The binder covers a largely hydrophobic surface of a DUF2867 domain-containing protein from Pseudomonadota, formed mostly by helices and bordered by strands and loops that carry polar and charged side chains. It is a 70-residue minibinder, and both of its helices lie against this surface.

Target sequence: MHGYQRIEQSDLPPASRLSPSYGRADFADAFSVALPDAACGDAEVLARHVFTKQPAWIALLLRCRDTLVQPFGLKRTVDLEADGDDRISLFRVFERHADEIVLGEDDSHLDFRVSVLVQPSSRGQPRRLTVTTLVFYRRALGRAYIALIAPFHRAVVRASLQRAQQHGWPDASRRAADTE

Starting binder sequence: GSAISVFYQTFKAFLDLADLLEEARRELRRSRGSGGRERRRLRREARRVRRAMRGLLALMALAAAREEAQ

Predicted structure:
């Protein structure tokens, strides 16, 4: 048993730059984990740690997704990766701050944002890393599908944070420019 | 990508297919009085779209399961 910190579903953090949008989001959740004292506090370094390691099975799943949608003329994931836009793991970077990075995508069905926020230590409690997701549906039918996919979304985010913790957080000397 | 990015790209595709399904349903409503061949074609297309949507749902579940297993 390792000394890992618990990944917790939490309230939406008021300190996030996404907070003005909380009231109008059609879907919102947040997950947080305590950071060890030695961990890097740079939000981009931490976001790259959470989102960038890609096991070989990821490529297989993307090929499966592309195969399923190709008969219907939908965009392939390689078209996004070939884009010269500022991106982390297929997500566009909307905002960069020392303590928060906001990623996301806008399209015809929905806009979404994922915030990676480092919250400062308080009252003897460690800093926390909080991943907040907001989704804004452009079409009313998008709401009808939320119950179907919400458990999978929660499981994926929770597990991604757990995996990031198991690999060890980048230490405080690490900079975003030092990661690929 | 990551498991998170695969999940979101798959959910986006799921919503694209949901739009196609609704379009097929609207065409079926508008095709009152059309020949049975056209209506059968639209029903086949709706079934194909529903099957692909189920496949994308399974991929979202698999992404969650694989990420948990590492």
């Amino acid at each position: 048993m390792h000394g890992y910190q618990r990944i917790e579903q939490s309230d939406l953090p008021p300190a996030s730059r996404l907070s003005p949008s909380y009231g109008r989001a059609d879907f919102a959740d947040a997950f947080s984990v305590a950071l060890p004292d030695a961990a890097c506090g740079d939000a981009e370094v931490l976001a790259r740690h959470v989102f960038t390691k890609q096991p070989a099975w990821i490529a297989l799943l993307l090929r499966c997704r592309d195969t399923l949608v190709q008969p219907f003329g939908l965009k392939r994931t390689v078209d996004l990766e070939a884009d010269g836009d500022d991106r982390i793991s297929l997500f566009r970077v909307f905002e960069r701050h020392a303590d928060e990075i906001v990623l996301g995508e806008d399209d015809s069905h929905l806009d979404f944002r994922v915030s990676v926020l480092v919250q400062p230590s308080s009252r003897g409690q460690p800093r926390r890393l909080t991943v907040t997701t907001l989704v804004f549906y452009r079409r009313a039918l998008g709401r009808a599908y939320i119950a179907l996919i919400a458990p999978f979304h929660r499981a994926v985010v929770r597990a991604s944070l757990q995996r990031a913790q198991q690999h060890g957080w980048p230490d405080a000397s690490r900079r975003a420019a030092d990661t690929e | 990508g990551s498991a998170i990015s695969v999940f979101y790209q798959t959910f986006k595709a799921f919503l694209d297919l949901a739009d196609l399904l609704e379009e097929a349903r609207r065409e079926l409503r508008r095709s009152r009085g059309s020949g049975g061949r056209e209506r059968r074609r639209l029903r086949r297309e709706a079934r194909r779209v529903r099957r692909a949507m189920r496949g994308l749902l399974a991929l979202m579940a698999l992404a969650a399961a694989r990420e948990e297993a590492q």

All structures and binding effects described here are computed predictions rather than experimental measurements. Each variant introduces mutations into the parent, the best binder so far, and is compared with it.

## A18K/L56K

Following A18K/L56K, the complex is predicted to show severely impaired binding. In the parent, Ala18 of helix 1 touches the target's Tyr145, and Leu56 of helix 2 rests against the target's Arg65, Leu68 and Val69. The variant has no reliable modelled pose, so its contacts cannot be described. A lysine among nonpolar side chains and beside an arginine is plausibly costly, although either mutation could be responsible.

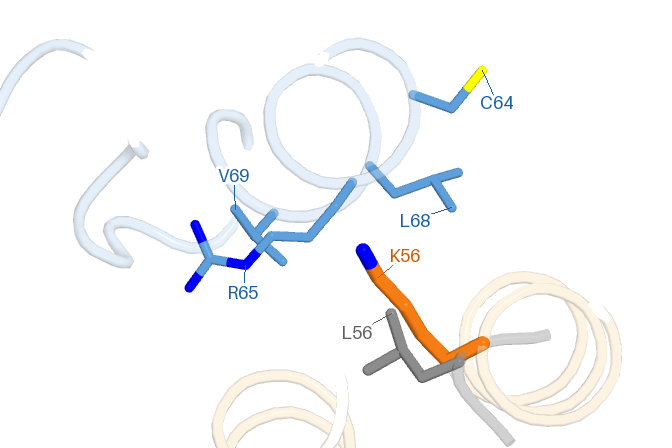
L56K beside the target's Cys64, Arg65, Leu68 and Val69, with the old side chain in gray, the new one in orange and target residues in blue. These views use one predicted model apiece and draw its polar contacts as dashes; only those that persist from model to model count as bonds in the text.

## L56M/E67N

The L56M/E67N variant is expected to bind on par with the parent. Methionine keeps the partners of the binder's Leu56, consistent with a site that accepts a flexible hydrophobic chain. Asn67 still touches the target's Ala159 but lacks the glutamate's hydrogen bond to Ser160 and salt bridge with Arg163. The binder's Gln70 gains a hydrogen bond to that arginine, which may partly compensate.

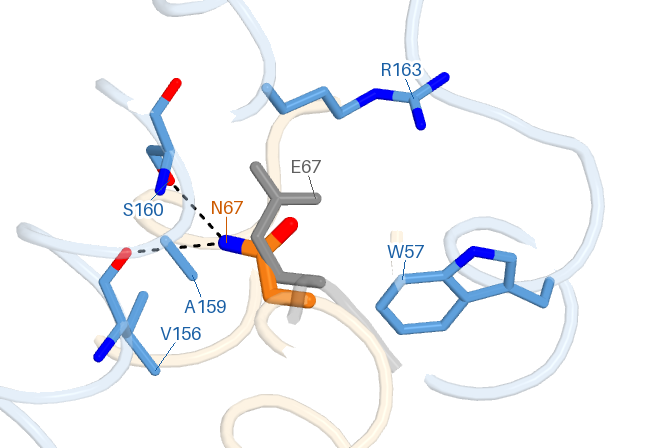
E67N with the target's Ala159, Ser160 and Arg163.

## L15T/E45D

With L15T/E45D, the modelled binder performs like the parent. Leu15 in helix 1 lies against the target's His109 and Leu110, whereas the smaller threonine reaches only His109. Glu45 in helix 2 merely grazes the target's Phe72, and aspartate makes no lasting contact. Small gains and losses occur elsewhere, and neither original side chain appears essential.

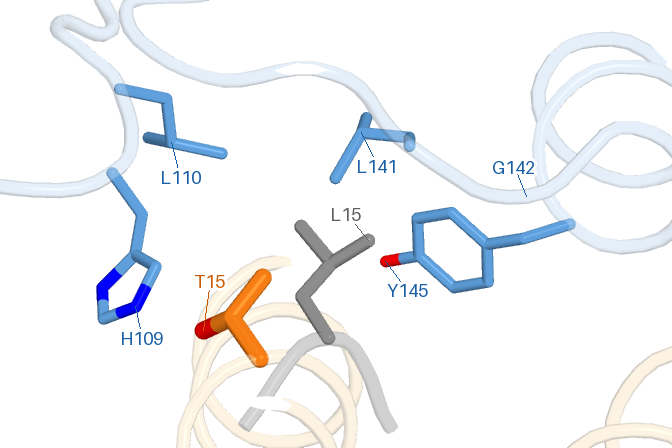
L15T with the target's His109, Leu110 and Leu141.

## L57R/L62F

For the L57R/L62F variant, predicted affinity stays level. In helix 2, Arg57 keeps the leucine's contact with the target's Leu148 but gives up Phe152, while Phe62 meets the target's Leu61 as its predecessor does. The salt bridge from the binder's Glu67 to the target's Arg163 again disappears without evident cost. Position 57 may tolerate a charge because arginine's aliphatic stem can pack while its tip reaches solvent.

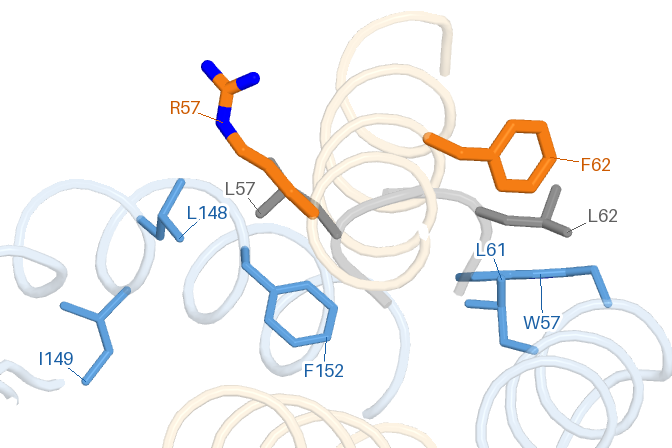
L57R/L62F with the target's Leu61, Leu148 and Phe152.

## F7R/A63G

Under F7R/A63G, computed affinity is greatly diminished. The parent's Phe7, in helix 1, nestles among the target's Ile149, Phe152, His153 and Val156, while Ala63 in helix 2 only brushes the target's Trp57, Leu61 and Val156. No dependable pose emerges for the variant. Replacing an enclosed aromatic ring with a charge is the likelier cause, but glycine may also destabilize helix 2.

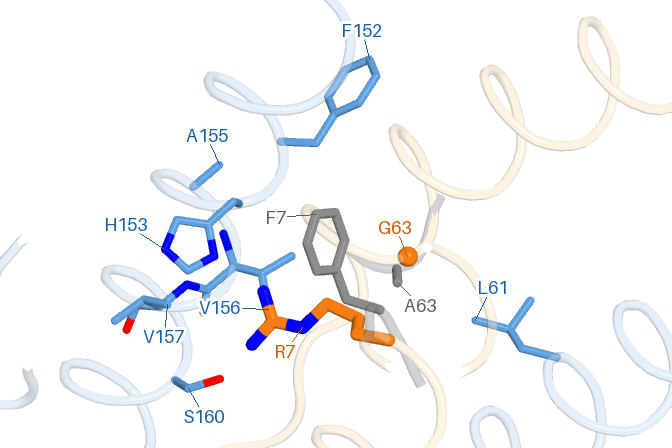
F7R/A63G, with the variant laid onto the parent's pose, near the target's Leu61, Phe152, His153 and Val156.

## I4M/R48F

Where I4M/R48F is introduced, predicted affinity is preserved. Met4, near the start of helix 1, retains the isoleucine's contacts with the target's Phe51, Val156, Val157 and Ser160, but not Phe91. Phe48 in helix 2 keeps the arginine's contact with the target's Phe72 and adds Pro71. Both replacements suit their nonpolar surroundings, with no apparent net benefit.

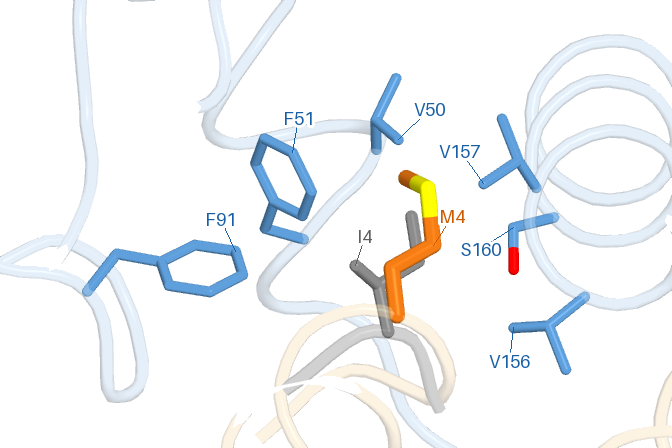
I4M with the target's Phe51, Phe91, Val156 and Val157.

## F14A/A63V

Following F14A/A63V, the complex is predicted to show impaired binding. Phe14 in helix 1 lies against the target's Tyr145; alanine no longer engages the target, and the binder's Ala18 also loses touch with that tyrosine. The binder's Ser5 loses its hydrogen bond to the target's Ser89. Val63 fits more closely than alanine against the target's Leu61 and Val156. Uncovering Tyr145 could explain the decline, but valine also favors helices less than alanine does, and both variants altered at position 63 fare poorly.

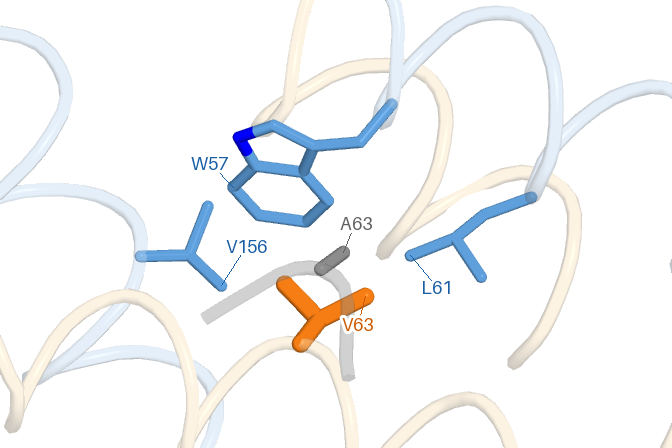
A63V with the target's Trp57, Leu61 and Val156.

## S5F/E38R

The S5F/E38R variant is expected to bind about as well as the parent. Phe5 in helix 1 remains against the target's Leu90 and Phe91 but cannot form the serine's hydrogen bond to Ser89, so added nonpolar surface may offset the lost bond. Position 38 in helix 2 has no persistent target contact with either charge.

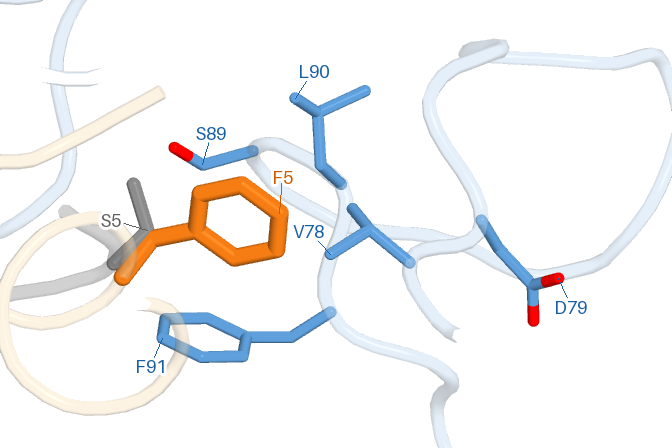
S5F with the target's Ser89, Leu90 and Phe91.

## Q9Y/E68F

With Q9Y/E68F, the binder is predicted to outperform the parent. Gln9 in helix 1 touches the target's Thr77 and bonds through its backbone to Arg65. Tyrosine keeps these interactions, extends to the target's Leu80, Leu90 and Phe91, and forms hydrogen bonds with Glu105 and the backbone of Leu90. A ring with a polar tip appears well matched to this hydrophobic pocket and its hydrogen-bonding groups. Near the end of helix 2, Phe68 meets the target's Ala155 where glutamate meets Ala159. The individual contributions are not separated here, and both mutations are carried into the new parent.

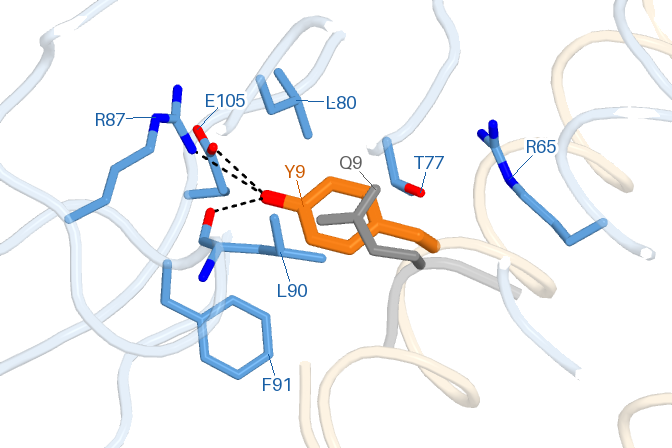
Q9Y with the target's Thr77, Leu80, Leu90, Phe91 and Glu105.

## K12A/Q70L

For the K12A/Q70L variant, computed affinity holds steady. Lys12 in helix 1 forms a salt bridge with the target's Asp107, which alanine scarcely reaches. The binder's terminal Gln70 has no stable contact in this parent, and leucine only skims the target's Arg163. The salt bridge appears dispensable, as is common when water competes for both charges.

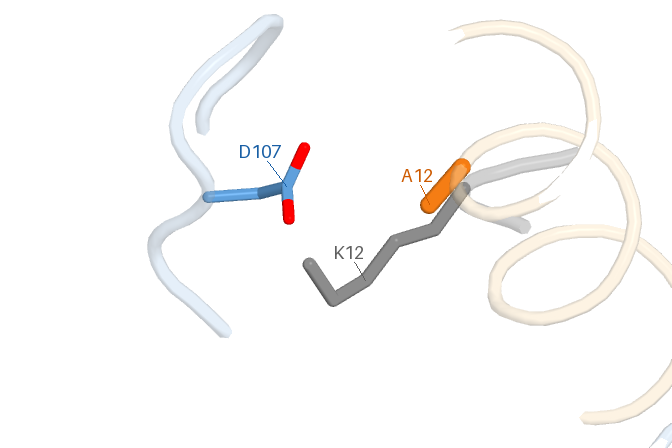
K12A with the target's Asp107.

## Y9R/R66L

Under Y9R/R66L, predicted affinity is diminished relative to the parent. Arg9 retains the backbone hydrogen bond to the target's Arg65, but loses the tyrosine's packing and other hydrogen bonds and brings a positive charge near that arginine. Leu66 in helix 2 rests on the target's Trp57 just as Arg66 does. The contacts therefore point to position 9 as the more probable cause.

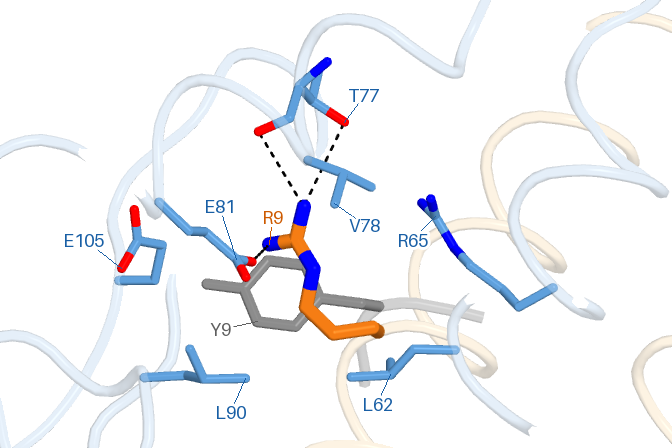
Y9R with the target's Arg65, Thr77, Leu90 and Glu105.

## Y9H/D16S

Where Y9H/D16S is made, modelled affinity slips. His9 preserves the contacts with the target's Leu80 and Leu90 and the hydrogen bonds to Arg65 and the Leu90 backbone, but no longer engages Thr77, Phe91 or Glu105. Further along helix 1, Ser16 keeps the aspartate's contact with the target's Leu74, loses His109 and removes a like charge near Asp107. Histidine seems too small to fill the pocket, though the serine may contribute.

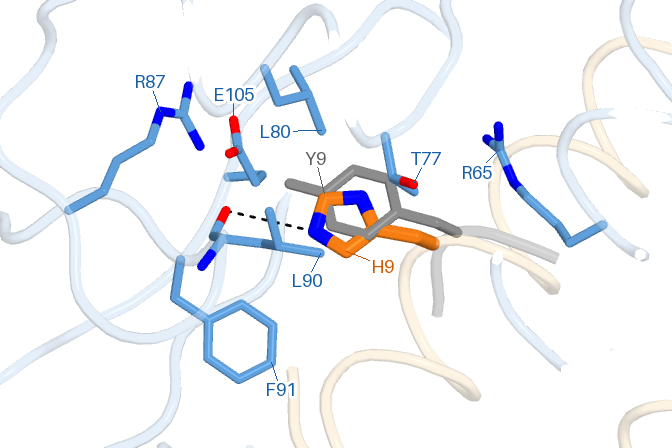
Y9H with the target's Leu80, Leu90, Phe91 and Glu105.

## Y8M/Y9D

Following Y8M/Y9D, the binder's predicted affinity falls below that of the parent. Met8 in helix 1 keeps the tyrosine's contacts with the target's Phe91 and Phe112 and exchanges Glu105 for His153. Asp9 forms a salt bridge with the target's Arg65, but of the pocket residues it touches only Leu90. Since positive, neutral and negative replacements for Tyr9 all accompany a decline, filling the pocket probably matters more than complementing the nearby charge.

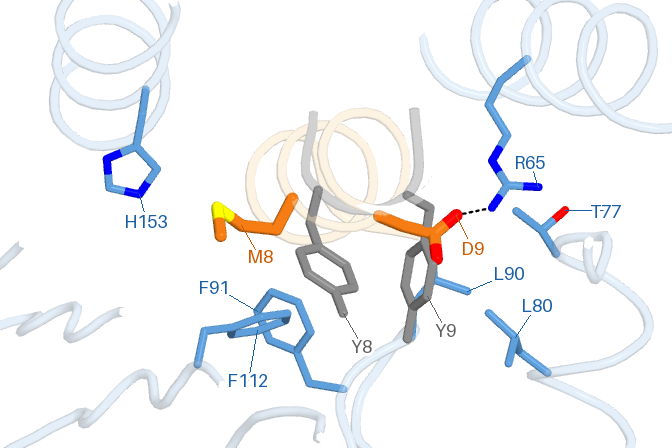
Y8M/Y9D with the target's Arg65, Leu90, Phe91, Phe112 and His153.

## V6A/K12Q

The V6A/K12Q variant is predicted to show stronger binding than the parent. Val6 in helix 1 touches the target's Ile58, Leu61 and Leu62, whereas alanine touches only Leu62. Gln12 replaces the salt bridge to the target's Asp107 with a hydrogen bond. Elsewhere, the binder's Ser5 gains a hydrogen bond to the target's Ser89 backbone, Tyr9 packs against Glu105, and Met60 regains Ile149. The contacts at the mutated positions do not explain the gain, although the smaller, helix-favoring alanine may let helix 1 settle better. Both mutations pass into the new parent.

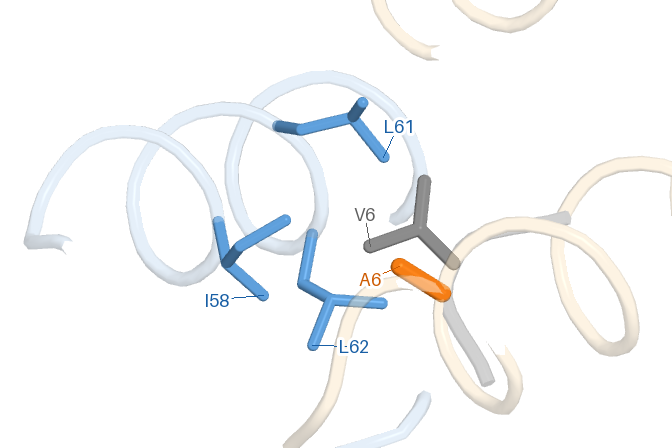
V6A with the target's Ile58, Leu61 and Leu62.

## G1H/Y8M

With G1H/Y8M, the binder is computed to perform like the parent. The N-terminal Gly1 barely meets the target, whereas histidine lies against the target's Leu62 and Leu90 and forms a hydrogen bond with Glu81. Met8 again keeps the target's Phe91 and Phe112, here adding Thr133 and losing Glu105 and Leu110. This tolerance suggests that Y9D accounts for the decline with Y8M/Y9D, unless His1 masks a cost of the methionine.

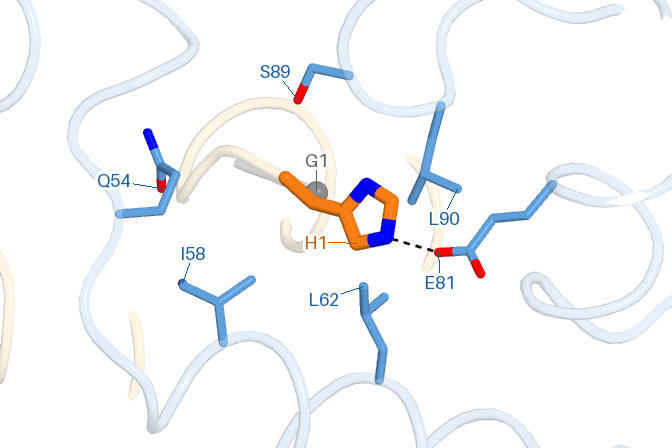
G1H with the target's Leu62, Glu81 and Leu90.

## The resulting design and the target's preferences

The best design overall carries V6A/Q9Y/K12Q/E68F. Its modelled interface is confident, and it is predicted to bind far better than the starting binder.

Final binder sequence: GSAISAFYYTFQAFLDLADLLEEARRELRRSRGSGGRERRRLRREARRVRRAMRGLLALMALAAAREFAQ

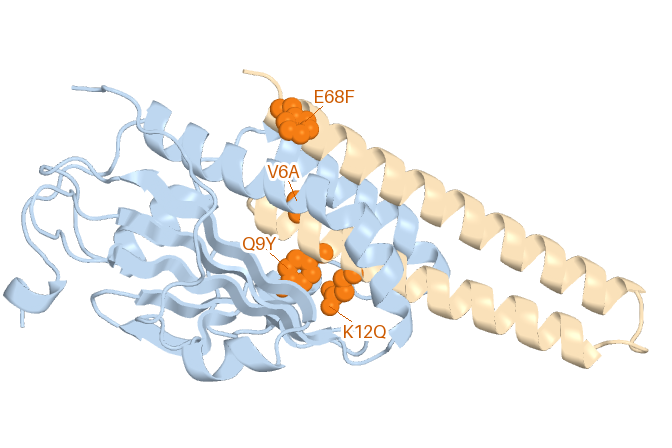
The final complex, with the target in pale blue, the binder in pale orange and side chains that differ from the start as orange spheres.

The predictions favor an interface built on hydrophobic and aromatic side chains, chiefly from helix 1. The best supported preference is tyrosine at binder position 9, packing among the target's Thr77, Leu80, Leu90 and Phe91 and bonding to Glu105. They also favor retaining the binder's Phe7 against the target's Ile149, Phe152 and Val156, and Phe14 against Tyr145. Binder position 4, beside the target's Phe51, accepts isoleucine or methionine; position 8, beside Phe91 and Phe112, tyrosine or methionine; and position 56, beside Leu68 and Val69, leucine or methionine. The binder's Ala6 and Gln12 are favored as a pair, and Phe68 in combination with Tyr9.

The salt bridges to the target's Asp107 and Arg163 appear optional, and extra contacts at binder positions 1 and 48 bring no evident gain. Because every mutation is tested alongside another, the cautions remain inferences. The predictions argue against positive charge at binder positions 7, 18 and 56, against arginine, histidine or aspartate at position 9, against shrinking Phe14, and against replacing Ala63 with glycine or valine.